The target was a pilus assembly protein from Moraxellaceae, and the binder was a 119-residue nanobody. All structures and binding outcomes here are predictions from modeled interfaces, not measurements.

Target sequence: MQPPRPGGIINFPIREISNLQSCYMPFVLGGGLFIPSNRPVVLGDDVFVVTSLPESSERIPLTGKVIWISHRASGTRPAGFAIQLLGEEGIKFKNAAEKLLVGKLSSANPTFTL

Starting nanobody: QVQLVESGGGLVQAGGSLRLSCGASGTIADFPFVGWYRQASGKQRELVASITDYGTANYADSVKGRFTISRDNAKNTVYLQMNSLKPEDTAVYYCKANEGPGAGSDYYWGQGTQVTVSS

The predicted pose of the binder on its target:
Amino acid sequence: MQPPRPGGIINFPIREISNLQSCYMPFVLGGGLFIPSNRPVVLGDDVFVVTSLPESSERIPLTGKVIWISHRASGTRPAGFAIQLLGEEGIKFKNAAEKLLVGKLSSANPTFTL
Amino acid sequence: QVQLVESGGGLVQAGGSLRLSCGASGTIADFPFVGWYRQASGKQRELVASITDYGTANYADSVKGRFTISRDNAKNTVYLQMNSLKPEDTAVYYCKANEGPGAGSDYYWGQGTQVTVSS
């Protein structure tokens, strides 16, 4: 019998557009999410996140792979790590997040690109 | 203030290769995320490849296996090697550098370089 050591579920609700701007990463293929955390992770780790988007109470389960870890000791960035979103839920989240960001940011600048 | 300058574009026959360079006036190593985007005439700009400061690269499905993004911090440059080019790859190619992880982080675009692939 293998001892189970499940990775914890990360709860990361995104309540406001400003929070989405701080953590959503359009420059990651498939979409990315930066998660402020002191949790130790290693590049390539799989993580499971339950999140939500602004303007919705729907909880969204996501799987992601760690692609970046914040190491800026003297910077203004919070400690944390970034995941590349995986699977069909990742695609759905990416599409919804980008629609929210573009819809809120692009009306005055038609050349705006995430 | 950082300036990005793309070079290496041009006219090439289908099946050919080009290498694009994105040179920076500041230190490119300070940017954890650098990407290549392209914009075909009449279309929205799309991300085709990205690379982290750890060297982790990701590619759009349309270019996987044909394009390679790489990062040479000593030369302060990010490259896009484009092989097996198709007419559908015709676009202006831009590099973008992001100072932080979120969409609201400071970023810089290059001016673009034209790639034209003739059949």
């Amino acid at each position: 019998m293998q001892p189970p050591r499940p990775g914890g579920i990360i709860n990361f609700p995104i309540r406001e557009i400003s929070n989405l701007q701080s953590c959503y990463m359009p420059f990651v293929l498939g979409g990315g999410l930066f998660i402020p955390s002191n949790r130790p992770v290693v590049l390539g780790d799989d993580v499971f996140v339950v999140t939500s988007l602004p303007e919705s109470s729907e909880r969204i389960p996501l799987t992601g792979k760690v692609i970046w870890i914040s190491h800026r000791a003297s910077g203004t960035r919070p400690a944390g790590f970034a995941i590349q979103l995986l699977g069909e839920e990742g695609i759905k989240f990416k599409n919804a997040a980008e629609k929210l960001l573009v819809g809120k940011l692009s009306s005055a600048n038609p050349t705006f690109t995430l | 203030q950082v300036q990005l300058v793309e070079s290496g574009g041009g006219l090439v026959q289908a099946g050919g290769s080009l290498r694009l360079s994105c040179g920076a006036s500041g230190t490119i190593a300070d940017f954890p995320f650098v990407g290549w985007y392209r914009q075909a005439s009449g279309k929205q700009r799309e991300l085709v490849a990205s690379i982290t400061d750890y060297g982790t690269a990701n590619y759009a499905d349309s270019v996987k296996g044909r394009f390679t993004i790489s990062r040479d911090n000593a030369k302060n440059t990010v490259y896009l090697q484009m092989n097996s080019l198709k007419p559908e790859d015709t676009a202006v190619y831009y590099c973008k550098a992001n100072e932080g992880p979120g969409a609201g982080s400071d970023y810089y675009w290059g001016q673009g370089t034209q790639v034209t692939v003739s059949s």

Residues are numbered sequentially along each chain, not by an antibody scheme, and every mutation was in the binder.

At the start, the binder's CDR1 residue F33 lay against target M25, F27 and W68, with its neighbor P32 also on W68. In CDR2, D53 hydrogen-bonded to target W68, Y54 to the backbone of target I69, and N58 to target Q84. In CDR3, P101 rested on target M25, F34 and W68, while A103 and G104 paired backbone to backbone with target Q21. Framework L47 covered target F27 and L29.

## Step 1: Y54D and N98A

Next to the starting design, this variant was predicted to bind far worse, and it had no reliable pose. Y54 had lain against target L43, W68 and H71, and N98 against target F27. Both replacements were smaller, and aspartate may have put a charge in largely nonpolar surroundings.

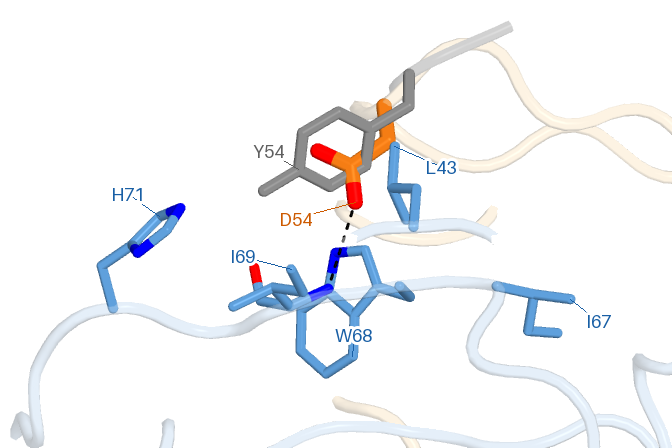
Y54D near target L43, W68, I69 and H71, with the old side chain gray, the new one orange and target residues blue. In every panel, a dashed line is a polar contact in that particular model; a bond that most other predictions lack is treated as absent in the text.

## Step 2: G102D and G104I

The variant looked like a far worse binder in the model, which could not place it with confidence. G102 had skimmed target Q21 through Y24, and G104 had made a backbone hydrogen bond with target Q21. Replacing both glycines may have crowded the loop or restricted its shape.

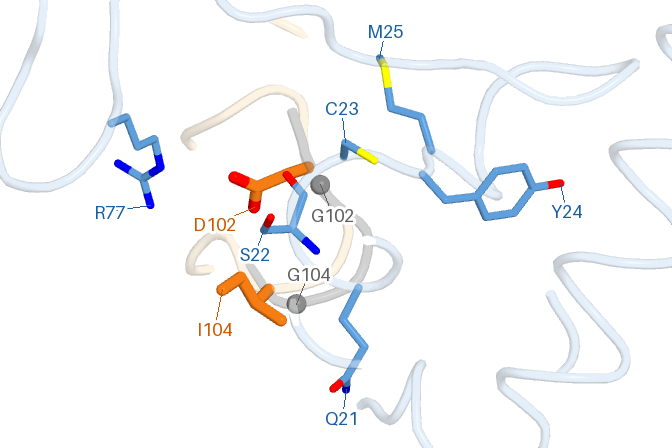
G102D and G104I beside target Q21 through M25.

## Step 3: T56A, G102P and A103L

Here the mutations lowered predicted binding sharply, leaving no dependable pose. T56 had touched target I67, and A103 had bonded to the backbone of target Q21 and Y24. A rigid proline followed by a bulky leucine might have disrupted that pairing, though neither was tested alone.

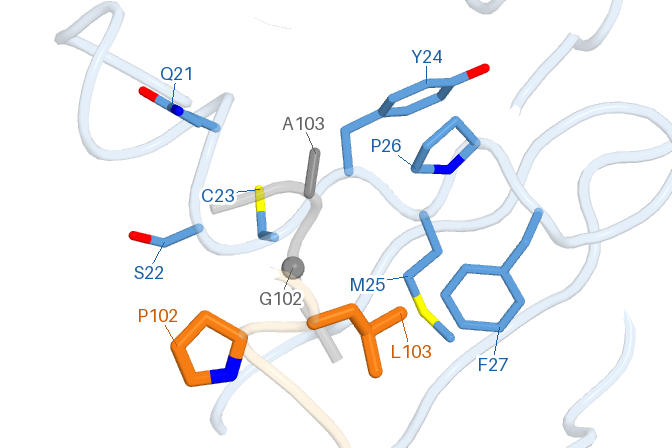
G102P and A103L beside target Q21 through F27.

## Step 4: N58D

Bearing N58D, the binder was predicted to bind the target more strongly, and it became the current lead. Like the asparagine, D58 lay against target L29 and hydrogen-bonded to target Q84. The unchanged contacts did not explain the gain, although a carboxylate may accept a stronger hydrogen bond from glutamine.

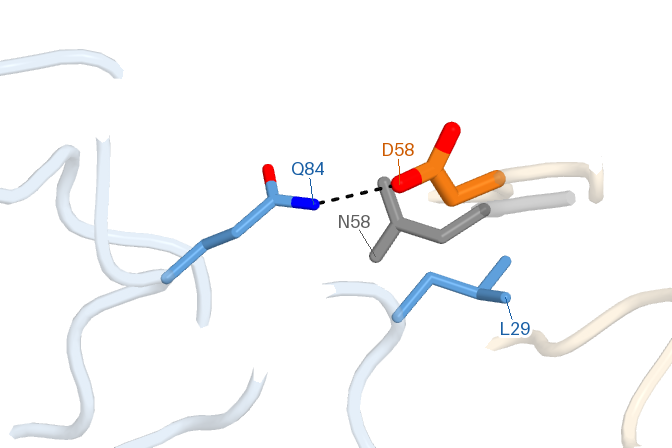
N58D with target L29 and Q84.

## Step 5: T56A, E99D and G104W

Next to the current lead, this variant was predicted to bind worse. D99 formed a salt bridge and a backbone hydrogen bond with target R77, which E99 had only grazed in the lead. However, W104 lost the backbone bond to target Q21, A56 made no lasting contact, and binder Y54 stopped packing against target I69. Those losses apparently outweighed the new charge pair.

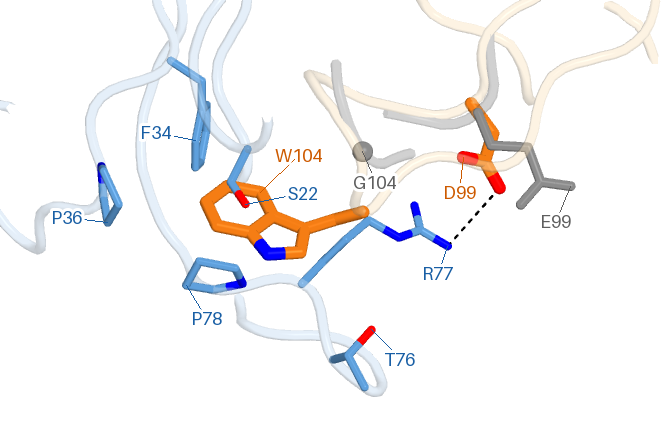
G104W and E99D with target S22, F34 and R77, the old binder laid onto the new pose.

## Step 6: F33M and Y54L

This variant looked like a far worse binder than the current lead, with no trustworthy pose predicted. Two aromatic rings that had contacted target W68 were removed together. Leucine also had no polar group to offer the backbone of target I69, so hydrophobicity alone seemed insufficient.

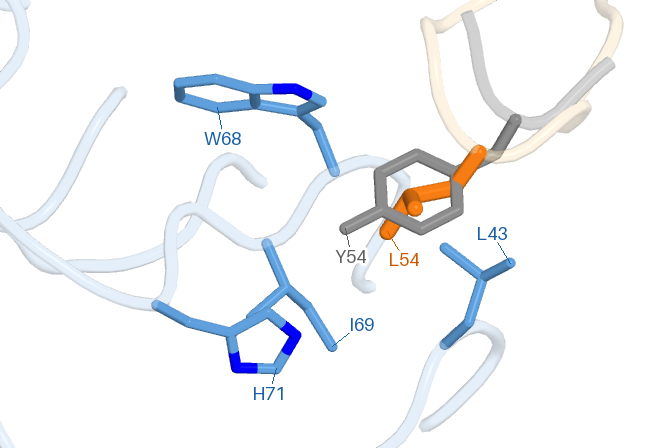
Y54L near target L43, W68, I69 and H71.

## Step 7: Y54Q and N98H

Here the pair raised predicted binding and was carried into the current lead. Q54 gave up target L43 but kept the packing against W68 and I69 and the hydrogen bond to the I69 backbone. H98 stayed on target F27. Binder T56 and G102 gained bonds to the backbone of target I67 and S22, respectively, while A103 lost its bonds to target Q21 and Y24.

Glutamine's long polar arm may stand in for tyrosine, and histidine's ring may suit a phenylalanine neighbor, but the credit could not be divided.

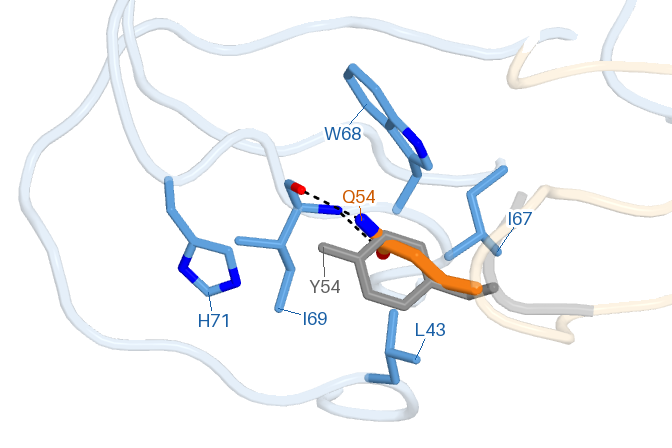
Y54Q with target L43, I67, W68 and I69.

## Step 8: Q54M, E99M and A103H

Bearing these substitutions, the binder was expected to bind far less strongly and had no credible pose. E99 and A103 had made only glancing contacts. Methionine matched the reach of Q54 but lacked an amide to donate to the backbone of target I69, one possible cause among three.

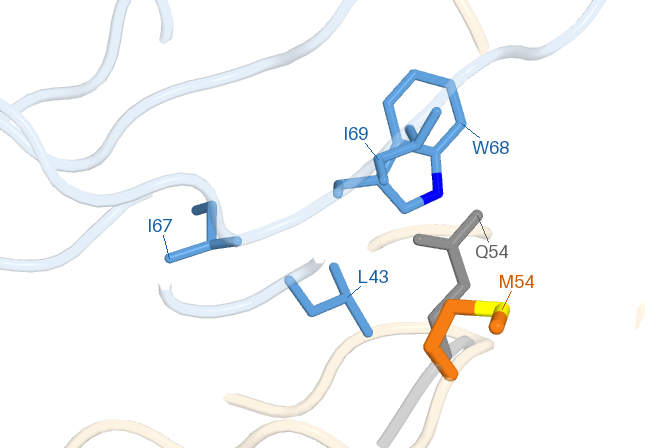
Q54M near target I67, W68 and I69, the variant laid onto the earlier design's pose.

## Step 9: K96V, H98V and G102S

Compared with the current lead, the modeled variant bound worse. V96 lost a faint contact with target L114, V98 still touched target F27, and S102 traded a backbone bond with target S22 for a bond to Q21. The pose shifted, restoring the backbone bonds of binder A103 but separating P101 from target M25, which may have been the greater cost.

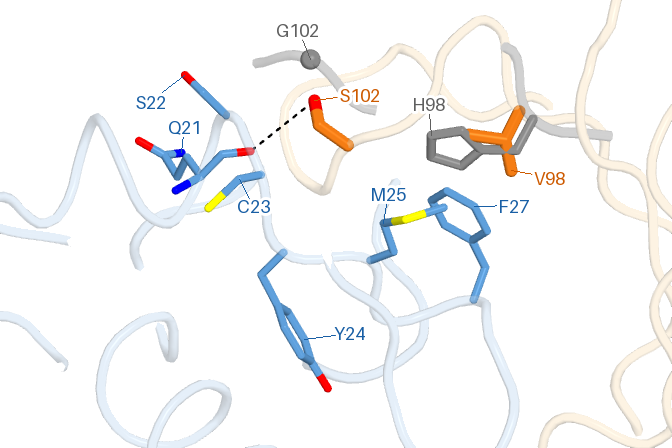
G102S and H98V with target Q21, S22, M25 and F27.

## Step 10: P101W and G102H

In prediction, this looked like a far worse binder than the current lead. P101 had nestled among target M25, F34, W68 and R77, whereas W101 reached only W68. H102 lost the backbone bond to target S22, and binder L47 came off target F27. The larger rings probably did not fit where the compact pair had sat.

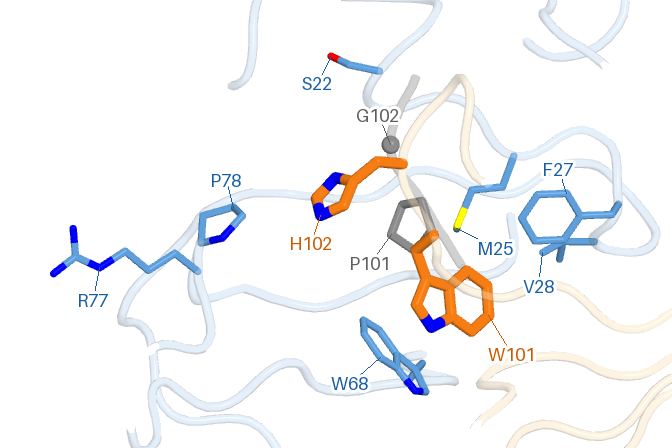
P101W and G102H with target S22, M25, W68 and R77.

## Step 11: H98W

Here H98W lowered predicted binding. Tryptophan kept the contact with target F27 and added M25, but binder P101 lost its own hold on M25. The bigger ring seemed to compete with a neighbor for the same surface.

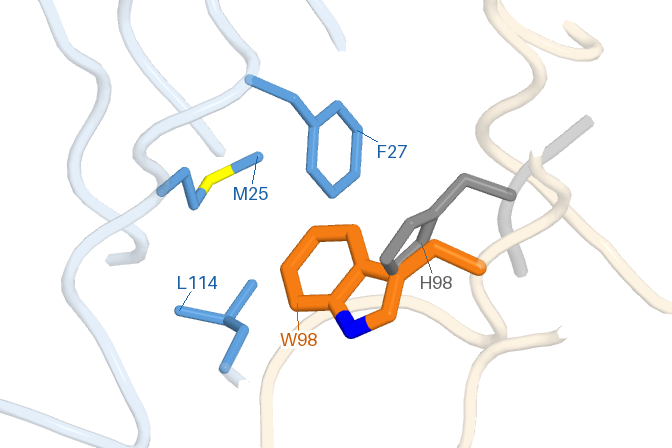
H98W with target M25 and F27.

## Step 12: F33H and A103H

Bearing two new histidines, the binder was predicted to bind far less strongly, and its placement was uncertain. F33 had covered target M25, F27 and W68, a greasy patch probably ill suited to a polar ring. A103H, also present in step 8, could equally have contributed.

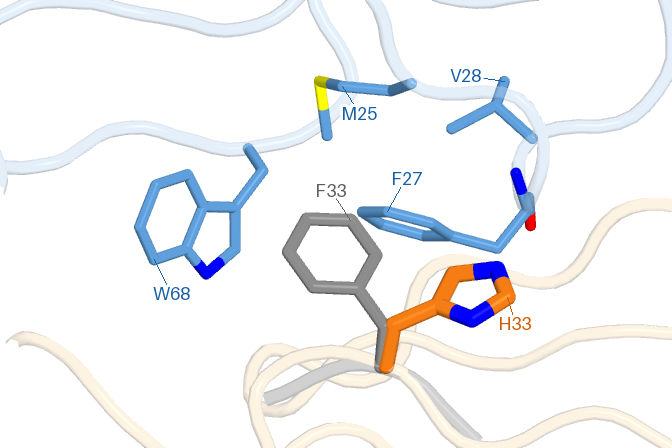
F33H near target M25, F27, V28 and W68, the variant laid onto the earlier design's pose.

## Step 13: P32W and D58S

Next to the current lead, this variant was computed to bind far worse. W32 spread from target W68 onto M25, F27 and A82, but the pose moved. Binder F33 lost target M25 and W68, and P101 lost M25, suggesting that tryptophan had displaced them. The shorter S58 also dropped the hydrogen bond to target Q84.

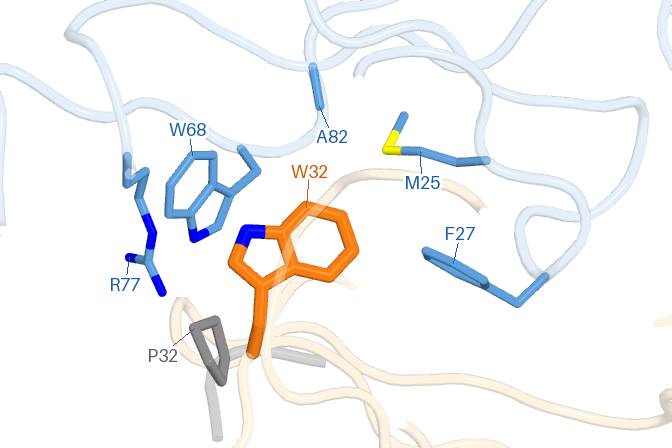
P32W with target M25, F27, W68 and A82.

## Step 14: D58Q, G102S and A103G

The modeled variant looked like a worse binder than the current lead. Q58 still touched target L29 and bonded to Q84, S102 bonded to the backbone of target S22, and G103 paired with target Q21 and Y24. These contacts did not account for the decline. Losing the charge at binder position 58 was a possible cause, consistent with step 4.

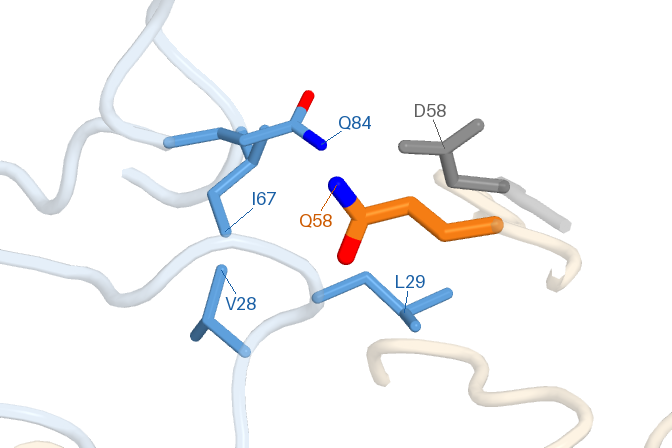
D58Q with target L29 and Q84.

## Step 15: P32G

Here P32G lowered predicted binding greatly. Proline had rested on target W68, which glycine merely brushed. Binder P101 again lost target M25, although A103 regained its backbone bonds. Proline probably supplied both a small nonpolar face and stiffness for CDR1.

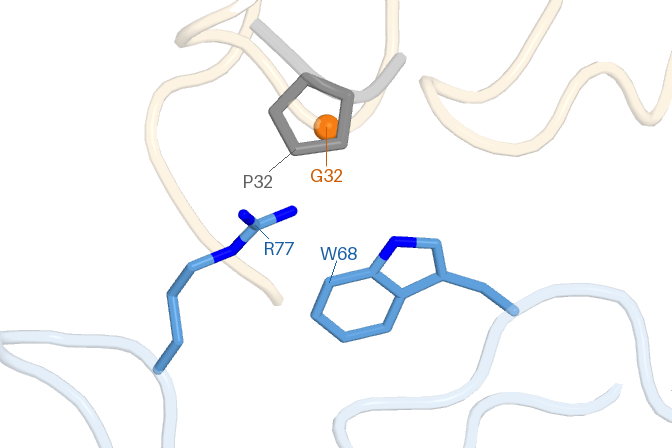
P32G with target W68 and R77.

## Step 16: F33N, T56S and G100L

Bearing these three substitutions, the binder was predicted to bind far less strongly, and no convincing pose emerged. T56 had packed against and bonded to target I67, and G100 had only skirted target F27. Asparagine could hardly cover target M25, F27 and W68 as F33 had, though the other mutations may have shared the blame.

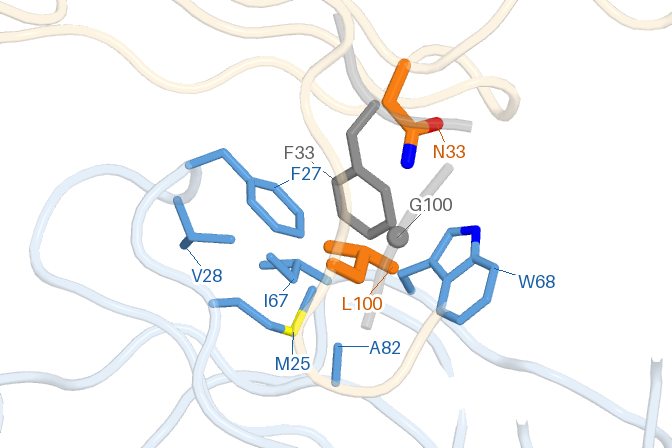
F33N and G100L near target M25, F27 and W68, the variant laid onto the earlier design's pose.

## Step 17: F31L, T52N and T56V

Next to the current lead, this variant was predicted to bind better, and all three mutations were kept. N52 stayed against target W68 and gained a hydrogen bond to the backbone of I67. V56 gave up threonine's bond to that backbone and packed against target L43 as well as I67. Binder position 31 had no stable contact before or after. A103 recovered its backbone bonds, while G102 lost its bond to target S22.

The CDR2 pair seemed to divide the work, with an amide serving the backbone and valine the nonpolar side chains, but no mutation was isolated.

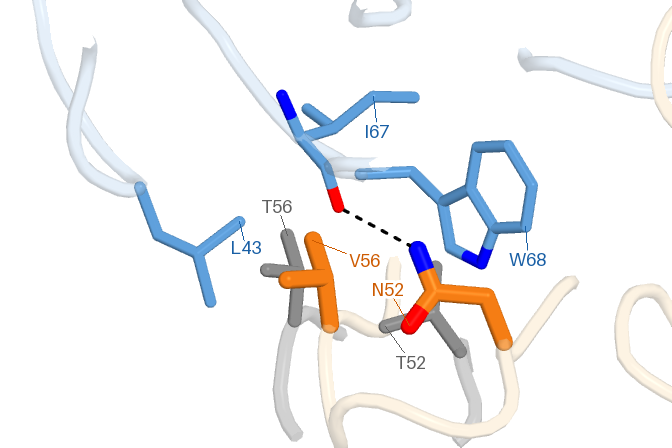
T56V and T52N with target L43, I67 and W68.

## Step 18: N52V and V56T

This variant looked like a far worse binder in the model and had no reliable pose. Valine at 52 could not make the side-chain hydrogen bond that asparagine offered target I67, and threonine at 56 was more polar against target L43. Earlier leads had tolerated T56, so N52V was the likelier cause.

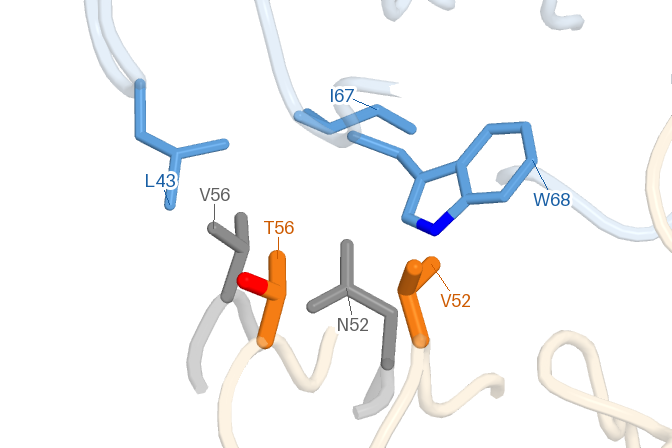
N52V and V56T near target L43, I67 and W68.

## The final design

The best design came from step 17 and carried F31L, T52N, Y54Q, T56V, N58D and N98H. It had a confidently modeled interface and was predicted to bind far better than the start.

Final nanobody: QVQLVESGGGLVQAGGSLRLSCGASGTIADLPFVGWYRQASGKQRELVASINDQGVADYADSVKGRFTISRDNAKNTVYLQMNSLKPEDTAVYYCKAHEGPGAGSDYYWGQGTQVTVSS

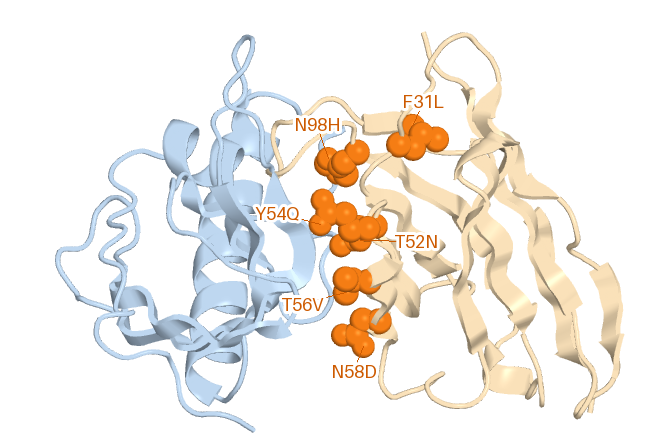
The final complex, with the target pale blue, the binder pale orange and side chains that differ from the start as orange spheres.

## What this target wants

The predictions favored close, nonpolar cover of target M25, F27 and W68, supplied by binder P32, F33 and P101. Framework L47 and H98 also rested on target F27, with histidine preferred to tryptophan. Every variant that replaced F33 lost its pose, though each carried other mutations.

Along target I67 to I69, the predictions favored neutral hydrogen-bond donors at binder positions 52 and 54, with D53 bonding to target W68. Valine at 56 suited target L43 and I67, and aspartate at 58 suited target Q84. Beside target Q21 to P26, they favored a small, flexible G102, A103 and G104, although the backbone bonds of A103 appeared in stronger and weaker variants alike.

The predictions argued against bulky residues at the CDR3 tip, removing either interface proline, and purely nonpolar side chains at 52 or 54. They also disfavored large rings that gained contacts at a neighbor's expense.